Computational notebook: nanobody variants against a Bifidobacterium transcriptional regulator

The target is a transcriptional regulator from Bifidobacterium; the sequence shown may be one domain of it.

Target sequence: MSNMKRWLHEEGISYSKLASTLHQTASNISNKVNGITQWQQQDLLQLNKIYGLSADFVIGLPNSKENLEVFTR

Starting nanobody (VHH), numbered sequentially along the chain: QVQLQESGGGSVQAGGSLRLSCVASGSTSSINKMDWYRQAPGKQRELVAGIFSNGHIEYGDFVKGRFTISRDNAKNTVYLQMDSLKPEDTAVYYCAASLIPTGDSFEKYWGHGTQVTVSS

Predicted starting complex, target first:
């Protein structure tokens, strides 16, 4: 389950509500949330502006500080 | 850790108003969203309203303009102004706070709830 799918579930935000907020279709949002299509730069900017989400969280990148800790420790 | 304390619940006649308050304490600088949820006996907990740290607001569909969420950032407090109350608004109202998500983690904290009773 993607970070976005878990987050939307936990915060009670439907795909339709997110789609309305981002001016997209619910189908497009479902495809991005499920990893079928990619989040675009414009999506990442809006998700940060409206919901405070980092691009790393939305695309599922591991925490860069955690990665450094694994390599150095 | 975030601790949440609700207040302002009580009994009111249909058509009346109540104002709920929720004060957050503890590690509050990472709070991304504060919410009001409600749960009536035998029903699922449902979102009433939420406010993000940047001011974006979302309401549950049933609210239909009767409730207003607001925030006082200086006091780490969110409010729910409830107007034109109906008996079906009778429920326990819960405050929740969600932290800024990082990596694979995000955390949500819950208050103990405050009872709202609306009689006809």
């Amino acid at each position: 389950m993607s970070n976005m799918k878990r987050w939307l579930h936990e915060e009670g935000i439907s795909y339709s509500k997110l789609a309305s907020t981002l001016h997209q279709t619910a189908s497009n949002i479902s495809n991005k949330v499920n990893g079928i299509t990619q989040w675009q730069q414009q999506d990442l900017l809006q998700l940060n502006k409206i919901y405070g989400l980092s691009a790393d969280f939305v695309i599922g990148l591991p925490n860069s500080k955690e990665n450094l800790e694994v390599f150095t420790r | 850790q975030v601790q949440l304390q609700e207040s302002g619940g009580g009994s009111v006649q249909a058509g009346g108003s109540l104002r709920l308050s929720c004060v957050a304490s503890g590690s509050t600088s990472s709070i991304n969203k504060m919410d009001w949820y409600r749960q009536a006996p035998g029903k699922q907990r449902e979102l009433v309203a939420g406010i993000f740290s940047n001011g974006h607001i979302e309401y549950g569909d049933f609210v239909k303009g009767r409730f207003t969420i607001s925030r006082d950032n200086a006091k780490n407090t969110v409010y729910l102004q409830m107007d034109s109350l109906k008996p079906e608004d009778t429920a326990v109202y819960y405050c929740a706070a969600s932290l800024i998500p990082t990596g694979d983690s995000f955390e949500k904290y819950w208050g103990h709830g405050t009872q709202v009773t609306v009689s006809s």

No laboratory measurements enter these notes: the structures and the binding outcomes are all computational predictions.

1. The first variant carries one edit in CDR3 of the binder, Pro101Val. It is predicted to bind more weakly than the parent, here the starting nanobody, which therefore stays. In the parent, Pro101 packs against Leu53 and Phe57 of the target. Val101 keeps no steady contact with either. Valine is nonpolar too, so the loss probably reflects a change of shape rather than of polarity.

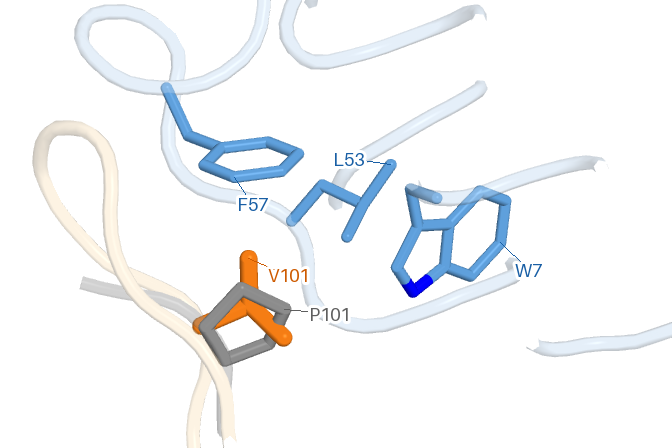
Pro101Val in close-up, with the old side chain in gray, the new one in orange and target residues Trp7, Leu53 and Phe57 in blue. Here and below, any dashes link polar atoms that lie close in one sampled model; the discussion ignores those that don't recur across predictions.

2. This variant pairs Asp35Ser in CDR1 with Phe106Leu in CDR3. It is predicted to bind much more tightly, and it becomes the parent. Asp35 sat close to the target's Glu11, negative beside negative; Ser35 makes no steady contact. Phe106 packed on Arg6, Trp7, Glu10 and Phe57 of the target, and Leu106 keeps all of these but Glu10. Meanwhile the binder's Lys108 gains a salt bridge with Glu10 and a hydrogen bond to its backbone. Relief of the charge repulsion may contribute, but the two edits arrive together and their shares can't be separated.

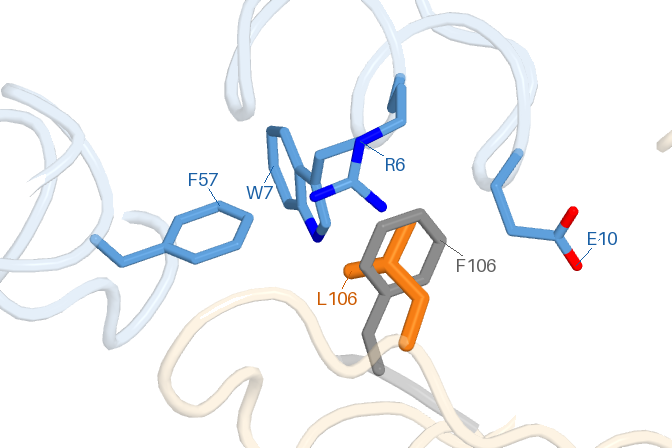
Phe106Leu in close-up, with target residues Arg6, Trp7, Glu10 and Phe57.

3. Asn32Ile in CDR1 is combined with Pro101Val in CDR3. The variant is predicted to bind much more weakly, so the parent is kept. In the parent, the Asn32 side chain hydrogen-bonds to the backbone of the target's Tyr51, and Pro101 packs on Leu53 and Phe57. The model gives no reliable placement for the variant, so its new contacts can't be read. Isoleucine's side chain cannot form a hydrogen bond, which may account for part of the loss; Pro101Val was already unfavorable by itself in the starting nanobody.

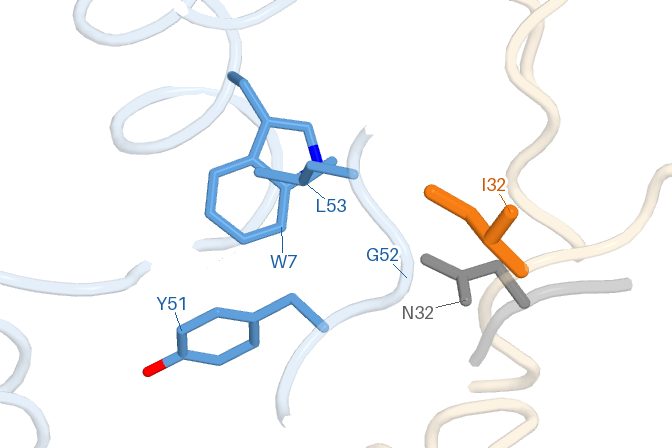
Asn32Ile in close-up, with target residues Trp7, Tyr51, Gly52 and Leu53.

4. Two CDR2 residues change to tryptophan: Phe52Trp and Glu58Trp. Predicted binding is much weaker, and the parent remains in place. Phe52 packs on the target's Trp7 and Tyr51, while Glu58 packs on Ile13 and Lys17 and hydrogen-bonds to Tyr51. No trustworthy arrangement emerges for the variant. Replacing Glu58 removes a negative charge beside the positive Lys17, a likely cost, though the larger ring at position 52 could matter as well.

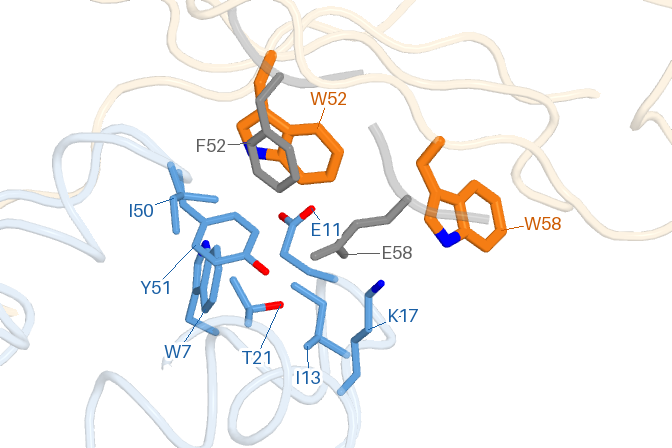
Phe52Trp and Glu58Trp in close-up, with target residues Trp7, Glu11, Ile13, Lys17, Thr21, Ile50 and Tyr51.

5. The edits are Asn54Leu in CDR2 and Pro101Asp in CDR3. Together they yield a variant predicted to bind more weakly; the parent is unchanged. The Asn54 side chain hydrogen-bonds to the backbone of Lys49 and Ile50 on the target, whereas Leu54 only packs on Lys49. Asp101 loses the contacts Pro101 had with Leu53 and Phe57, and the backbone hydrogen bond from the binder's Gly103 to Asn3 also disappears. A charged side chain is probably a poor match for the nonpolar pair Leu53 and Phe57, but the pairing hides how much each edit costs.

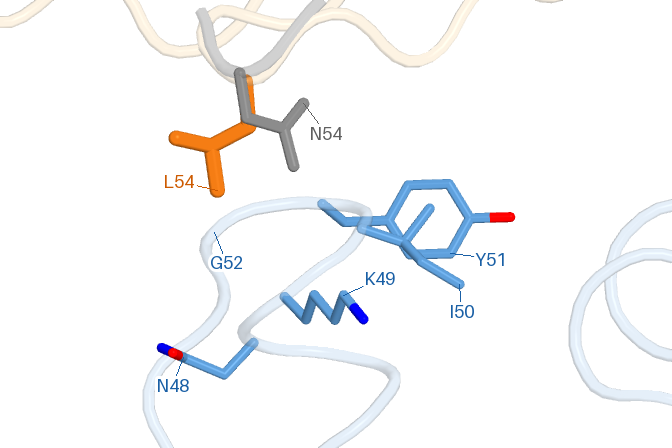
Asn54Leu in close-up, with target residues Asn48, Lys49, Ile50, Tyr51 and Gly52.

6. Both edits fall in CDR3: Pro101Ile and Lys108Ala. This variant is predicted to bind much more weakly, and the parent stays. Lys108 forms salt bridges with the target's Glu10 and Glu11, packs on Glu10 and hydrogen-bonds to its backbone; Pro101 covers Leu53 and Phe57. The variant's own pose is too uncertain to compare. Alanine has no charge to offer the two glutamates, which likely hurts, but Pro101Ile may share the blame.

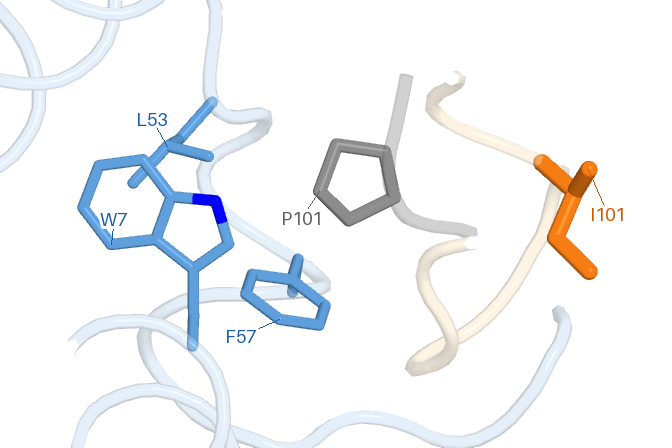
Pro101Ile in close-up, the variant laid onto the earlier design's pose, with target residues Trp7, Leu53 and Phe57.

7. His56Leu in CDR2 joins Ile100Leu in CDR3. The pair is predicted to bind more weakly, leaving the parent as it was. His56 packs on Ile50 and Tyr51 of the target; Leu56 holds on to Tyr51 alone. Leu100 does pack on Gly52, where Ile100 made only a marginal contact, but the binder's Glu58 loses its hydrogen bond to Tyr51. The added contact apparently doesn't make up for those lost.

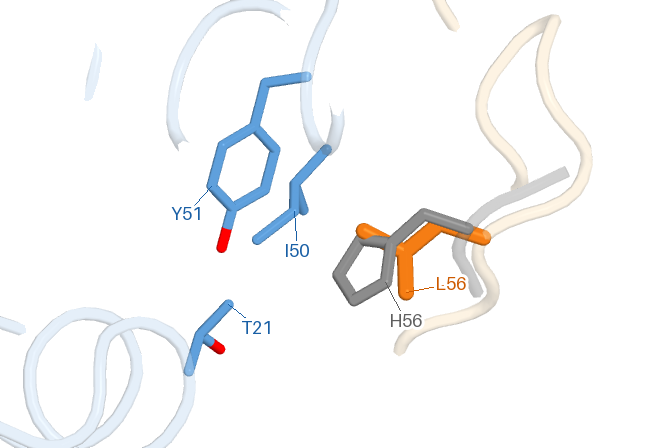
His56Leu in close-up, with target residues Thr21, Ile50 and Tyr51.

8. A single CDR3 edit, Asp104Tyr, is tried. Predicted binding is about the same, and the parent is retained. Residue 104 meets the target's Arg6 through a hydrogen bond from its own backbone, and that bond is present before and after. This probably explains why so large a change of side chain matters so little here.

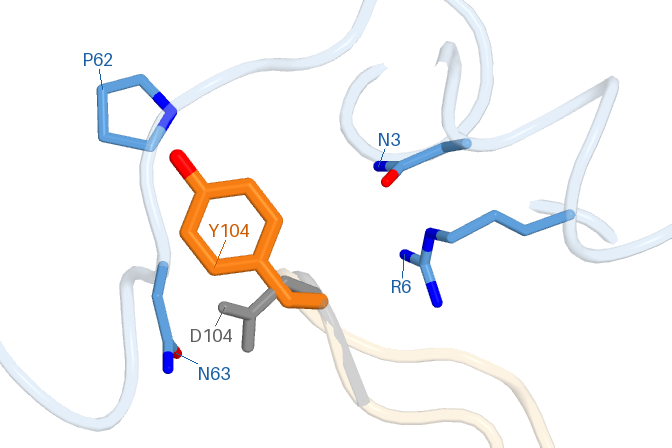
Asp104Tyr in close-up, with target residues Asn3, Arg6, Pro62 and Asn63.

9. Ser53Arg, in CDR2, is the only edit. The variant is predicted to bind more tightly and becomes the parent. Neither Ser53 nor Arg53 makes a steady contact with the target in the models, and no other contact change stands out. The gain is therefore unexplained by the contacts.

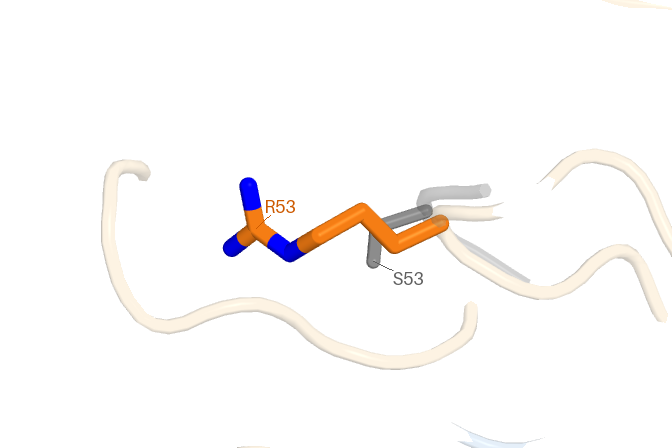
Ser53Arg in close-up; no target residue is close enough to be drawn.

10. Asn54Thr in CDR2 is combined with Asp104Ser in CDR3. The result is predicted to bind more tightly, and this variant is the new parent. In the preceding parent, Asn54 hydrogen-bonds to the backbone of the target's Lys49. Thr54 instead hydrogen-bonds to the backbone of Ile50 and packs on both residues. Ser104 keeps the backbone hydrogen bond to Arg6, and the binder's Arg53 now hydrogen-bonds to the backbone of Gly52. Threonine offers both a hydroxyl and a methyl group, which may suit this mixed role, though the gain belongs to the pair.

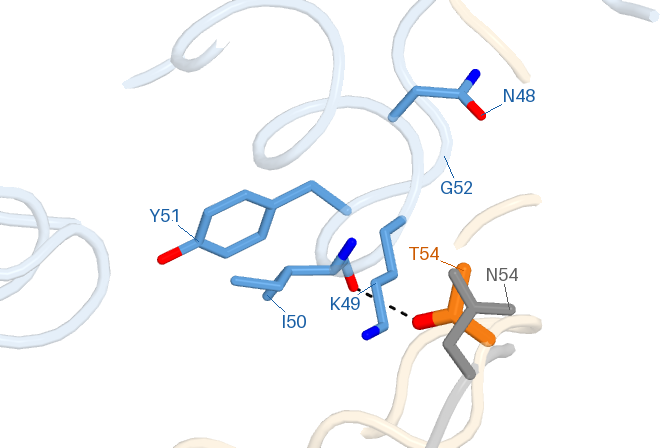
Asn54Thr in close-up, with target residues Asn48, Lys49, Ile50, Tyr51 and Gly52.

11. Two CDR3 edits come together, Ser98Asp and Lys108Pro. The variant is predicted to bind much more weakly; the parent holds. Ser98 hydrogen-bonds to the target's Glu11, but Asp98 places a like charge near it. Pro108 has none of Lys108's contacts with Glu10 and Glu11. Elsewhere, the binder's Lys33 loses its hydrogen bond to the Glu11 backbone and Glu58 no longer packs on Ile13 and Lys17, while Pro101 gains packing on Trp7. Both edits make the binder more negative overall beside an acidic patch, a probable cause that still doesn't rank them.

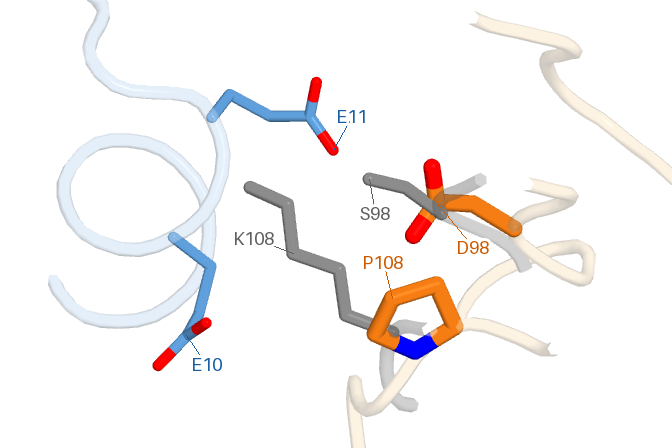
Ser98Asp and Lys108Pro in close-up, with target residues Glu10 and Glu11.

12. Here Phe52Leu in CDR2 stands alone. It is predicted to bind much more weakly, and the parent stays. Phe52 packs on the target's Trp7 and Tyr51; Leu52 reaches only Tyr51. The binder's Lys33 also loses its hydrogen bond to the Glu11 backbone, and Glu58 its packing on Ile13 and Lys17. Leucine is nonpolar but not aromatic, so the lost ring is a likely reason.

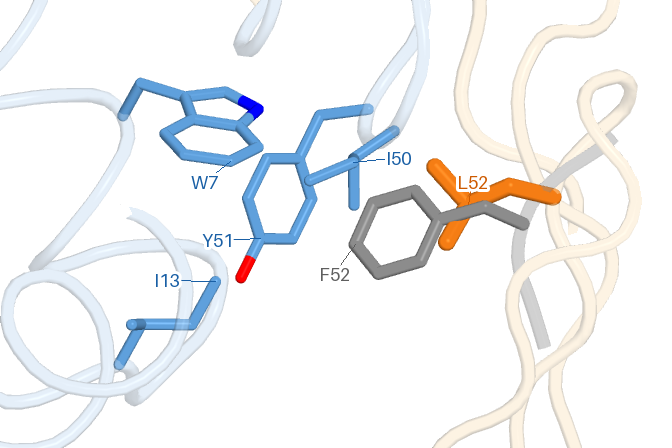
Phe52Leu in close-up, with target residues Trp7, Ile13, Ile50 and Tyr51.

13. The CDR3 edits Ser98Thr and Ser104Tyr are made together. Predicted binding is weaker, so the parent is not replaced. Thr98 is left with only a marginal contact to the target's Glu11 in place of the hydrogen bond. Tyr104 packs on Asn63 but gives up the backbone hydrogen bond to Arg6. Lys33 and Gly103 of the binder lose their hydrogen bonds to the backbone of Glu11 and to Asn3, and Lys108 stops packing on Glu10. The lost polar contacts probably outweigh the new packing; which edit starts the shift is unclear.

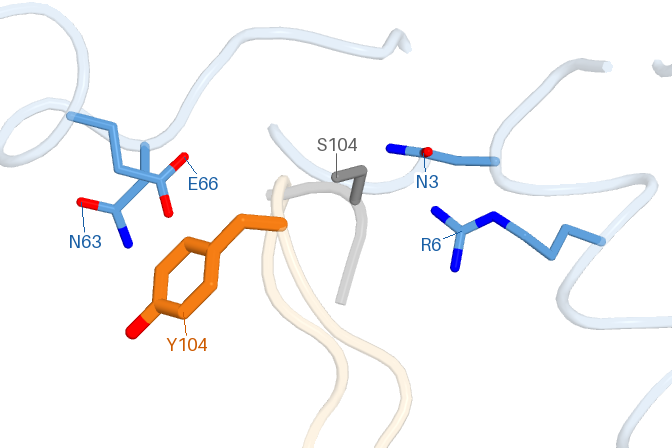
Ser104Tyr in close-up, with target residues Asn3, Arg6, Asn63 and Glu66.

14. Phe52Trp in CDR2 is paired with Leu106Gly in CDR3. This variant is predicted to bind much more weakly, and the parent remains. Trp52 packs on the target's Ile13 and Tyr51 but not on Trp7. Gly106 has only a slight contact with Glu10, where Leu106 covered Arg6, Trp7 and Phe57. Pro101 gains packing on Trp7, yet hydrogen bonds from Arg53 and Gly103 are lost, as is Glu58's packing on Ile13. Glycine has no side chain to cover that surface, a likely part of the loss, but the tryptophan is not cleared.

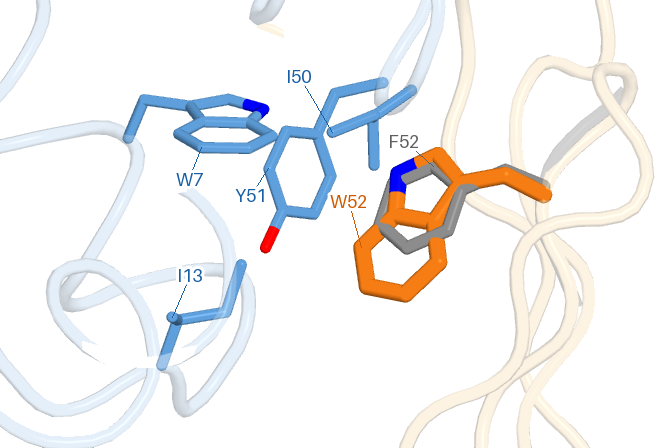
Phe52Trp in close-up, with target residues Trp7, Ile13, Ile50 and Tyr51.

15. Phe52Ser is tested by itself. The variant is predicted to bind much more weakly, and the parent is kept. Phe52's packing on the target's Trp7 and Tyr51 has no readable counterpart, because the variant isn't placed with confidence. A small, polar serine probably cannot replace the aromatic ring between them and the binder.

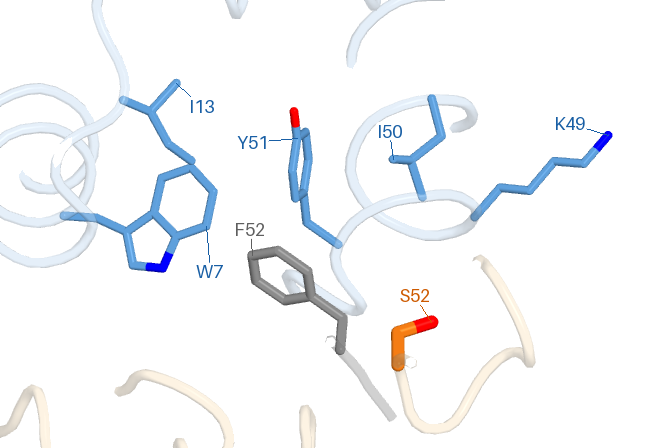
Phe52Ser in close-up, with target residues Trp7, Ile13, Lys49, Ile50 and Tyr51.

16. Lys33Arg is a lone CDR1 edit. It is predicted to bind about as well as the parent, which stays. Arg33 retains both the salt bridge with the target's Glu11 and the hydrogen bond to its backbone, and packs on it too. The binder's Glu58 trades packing on Ile13 for packing on Tyr51. The conserved positive charge likely explains the even result.

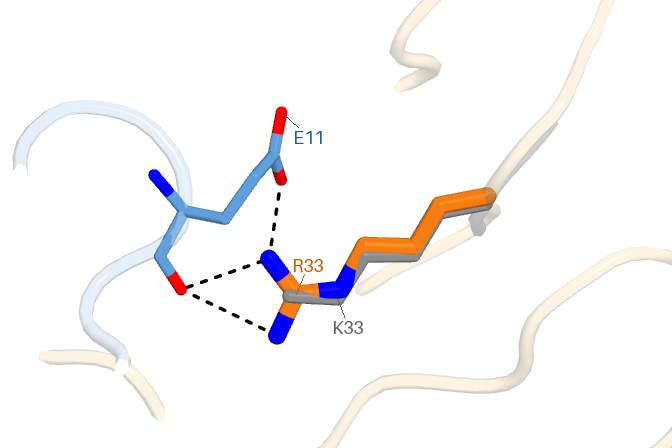
Lys33Arg in close-up, with target residue Glu11.

17. Phe52Ile is again a single CDR2 edit. Predicted binding is much weaker, and the parent stands. Ile52 packs on the target's Tyr51 but loses Trp7. As with leucine, Lys33's hydrogen bond to the Glu11 backbone and Glu58's packing on Ile13 and Lys17 vanish. Nonpolar character without an aromatic ring again seems insufficient.

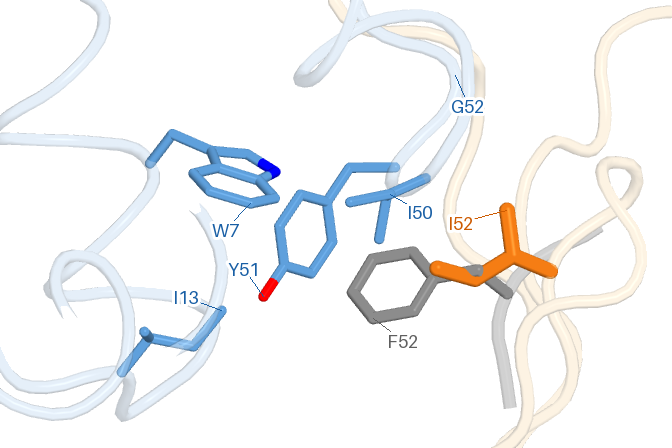
Phe52Ile in close-up, with target residues Trp7, Ile13, Ile50, Tyr51 and Gly52.

The best design overall is the variant from trial 10. It differs from the starting nanobody by Asp35Ser, Ser53Arg, Asn54Thr, Asp104Ser and Phe106Leu, and is predicted to bind much more tightly than that start.

Final nanobody: QVQLQESGGGSVQAGGSLRLSCVASGSTSSINKMSWYRQAPGKQRELVAGIFRTGHIEYGDFVKGRFTISRDNAKNTVYLQMDSLKPEDTAVYYCAASLIPTGSSLEKYWGHGTQVTVSS

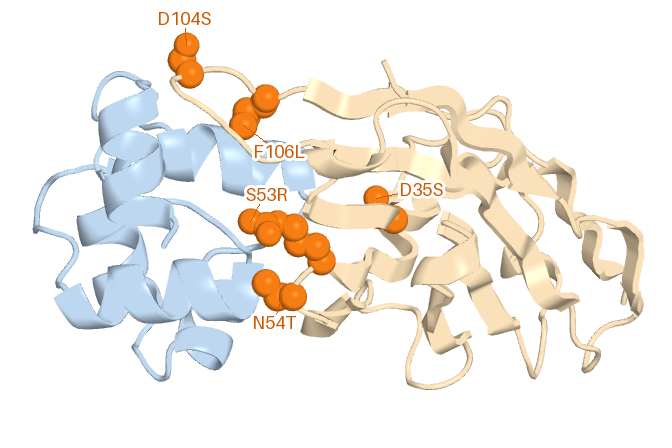
The whole final complex, with the target in pale blue, the binder in pale orange and the side chains that differ from the start as orange spheres.

What this target wants from a binder

The predictions favor an aromatic phenylalanine at binder position 52, against the target's Trp7 and Tyr51. Leucine, isoleucine and serine each fail there alone; tryptophan appears only in losing pairs, so its own effect is open.

Facing the acidic Glu10 and Glu11, they favor positive charge: lysine or arginine at 33, and lysine at 108, although 108 was changed only alongside other edits. Negative charge nearby is best avoided, as positions 35 and 98 suggest, again from paired edits. Serine at 98 looks preferable to threonine or aspartate, with the same doubt.

Proline at 101 is favored against Leu53 and Phe57. Valine alone weakens predicted binding, and isoleucine and aspartate occur only in weaker pairs. Leucine at 106 suits the neighboring surface of Arg6, Trp7 and Phe57, while glycine there is a poor prospect.

Along Lys49 to Gly52, the predictions favor a small side chain at 54 that can hydrogen-bond, with threonine in the best design, and arginine at 53, whose benefit is computed but unexplained. Asn32, His56 and Glu58 are worth keeping for their contacts around Tyr51, though each was tested only in combination. Position 104 seems tolerant so long as its backbone hydrogen bond to Arg6 survives.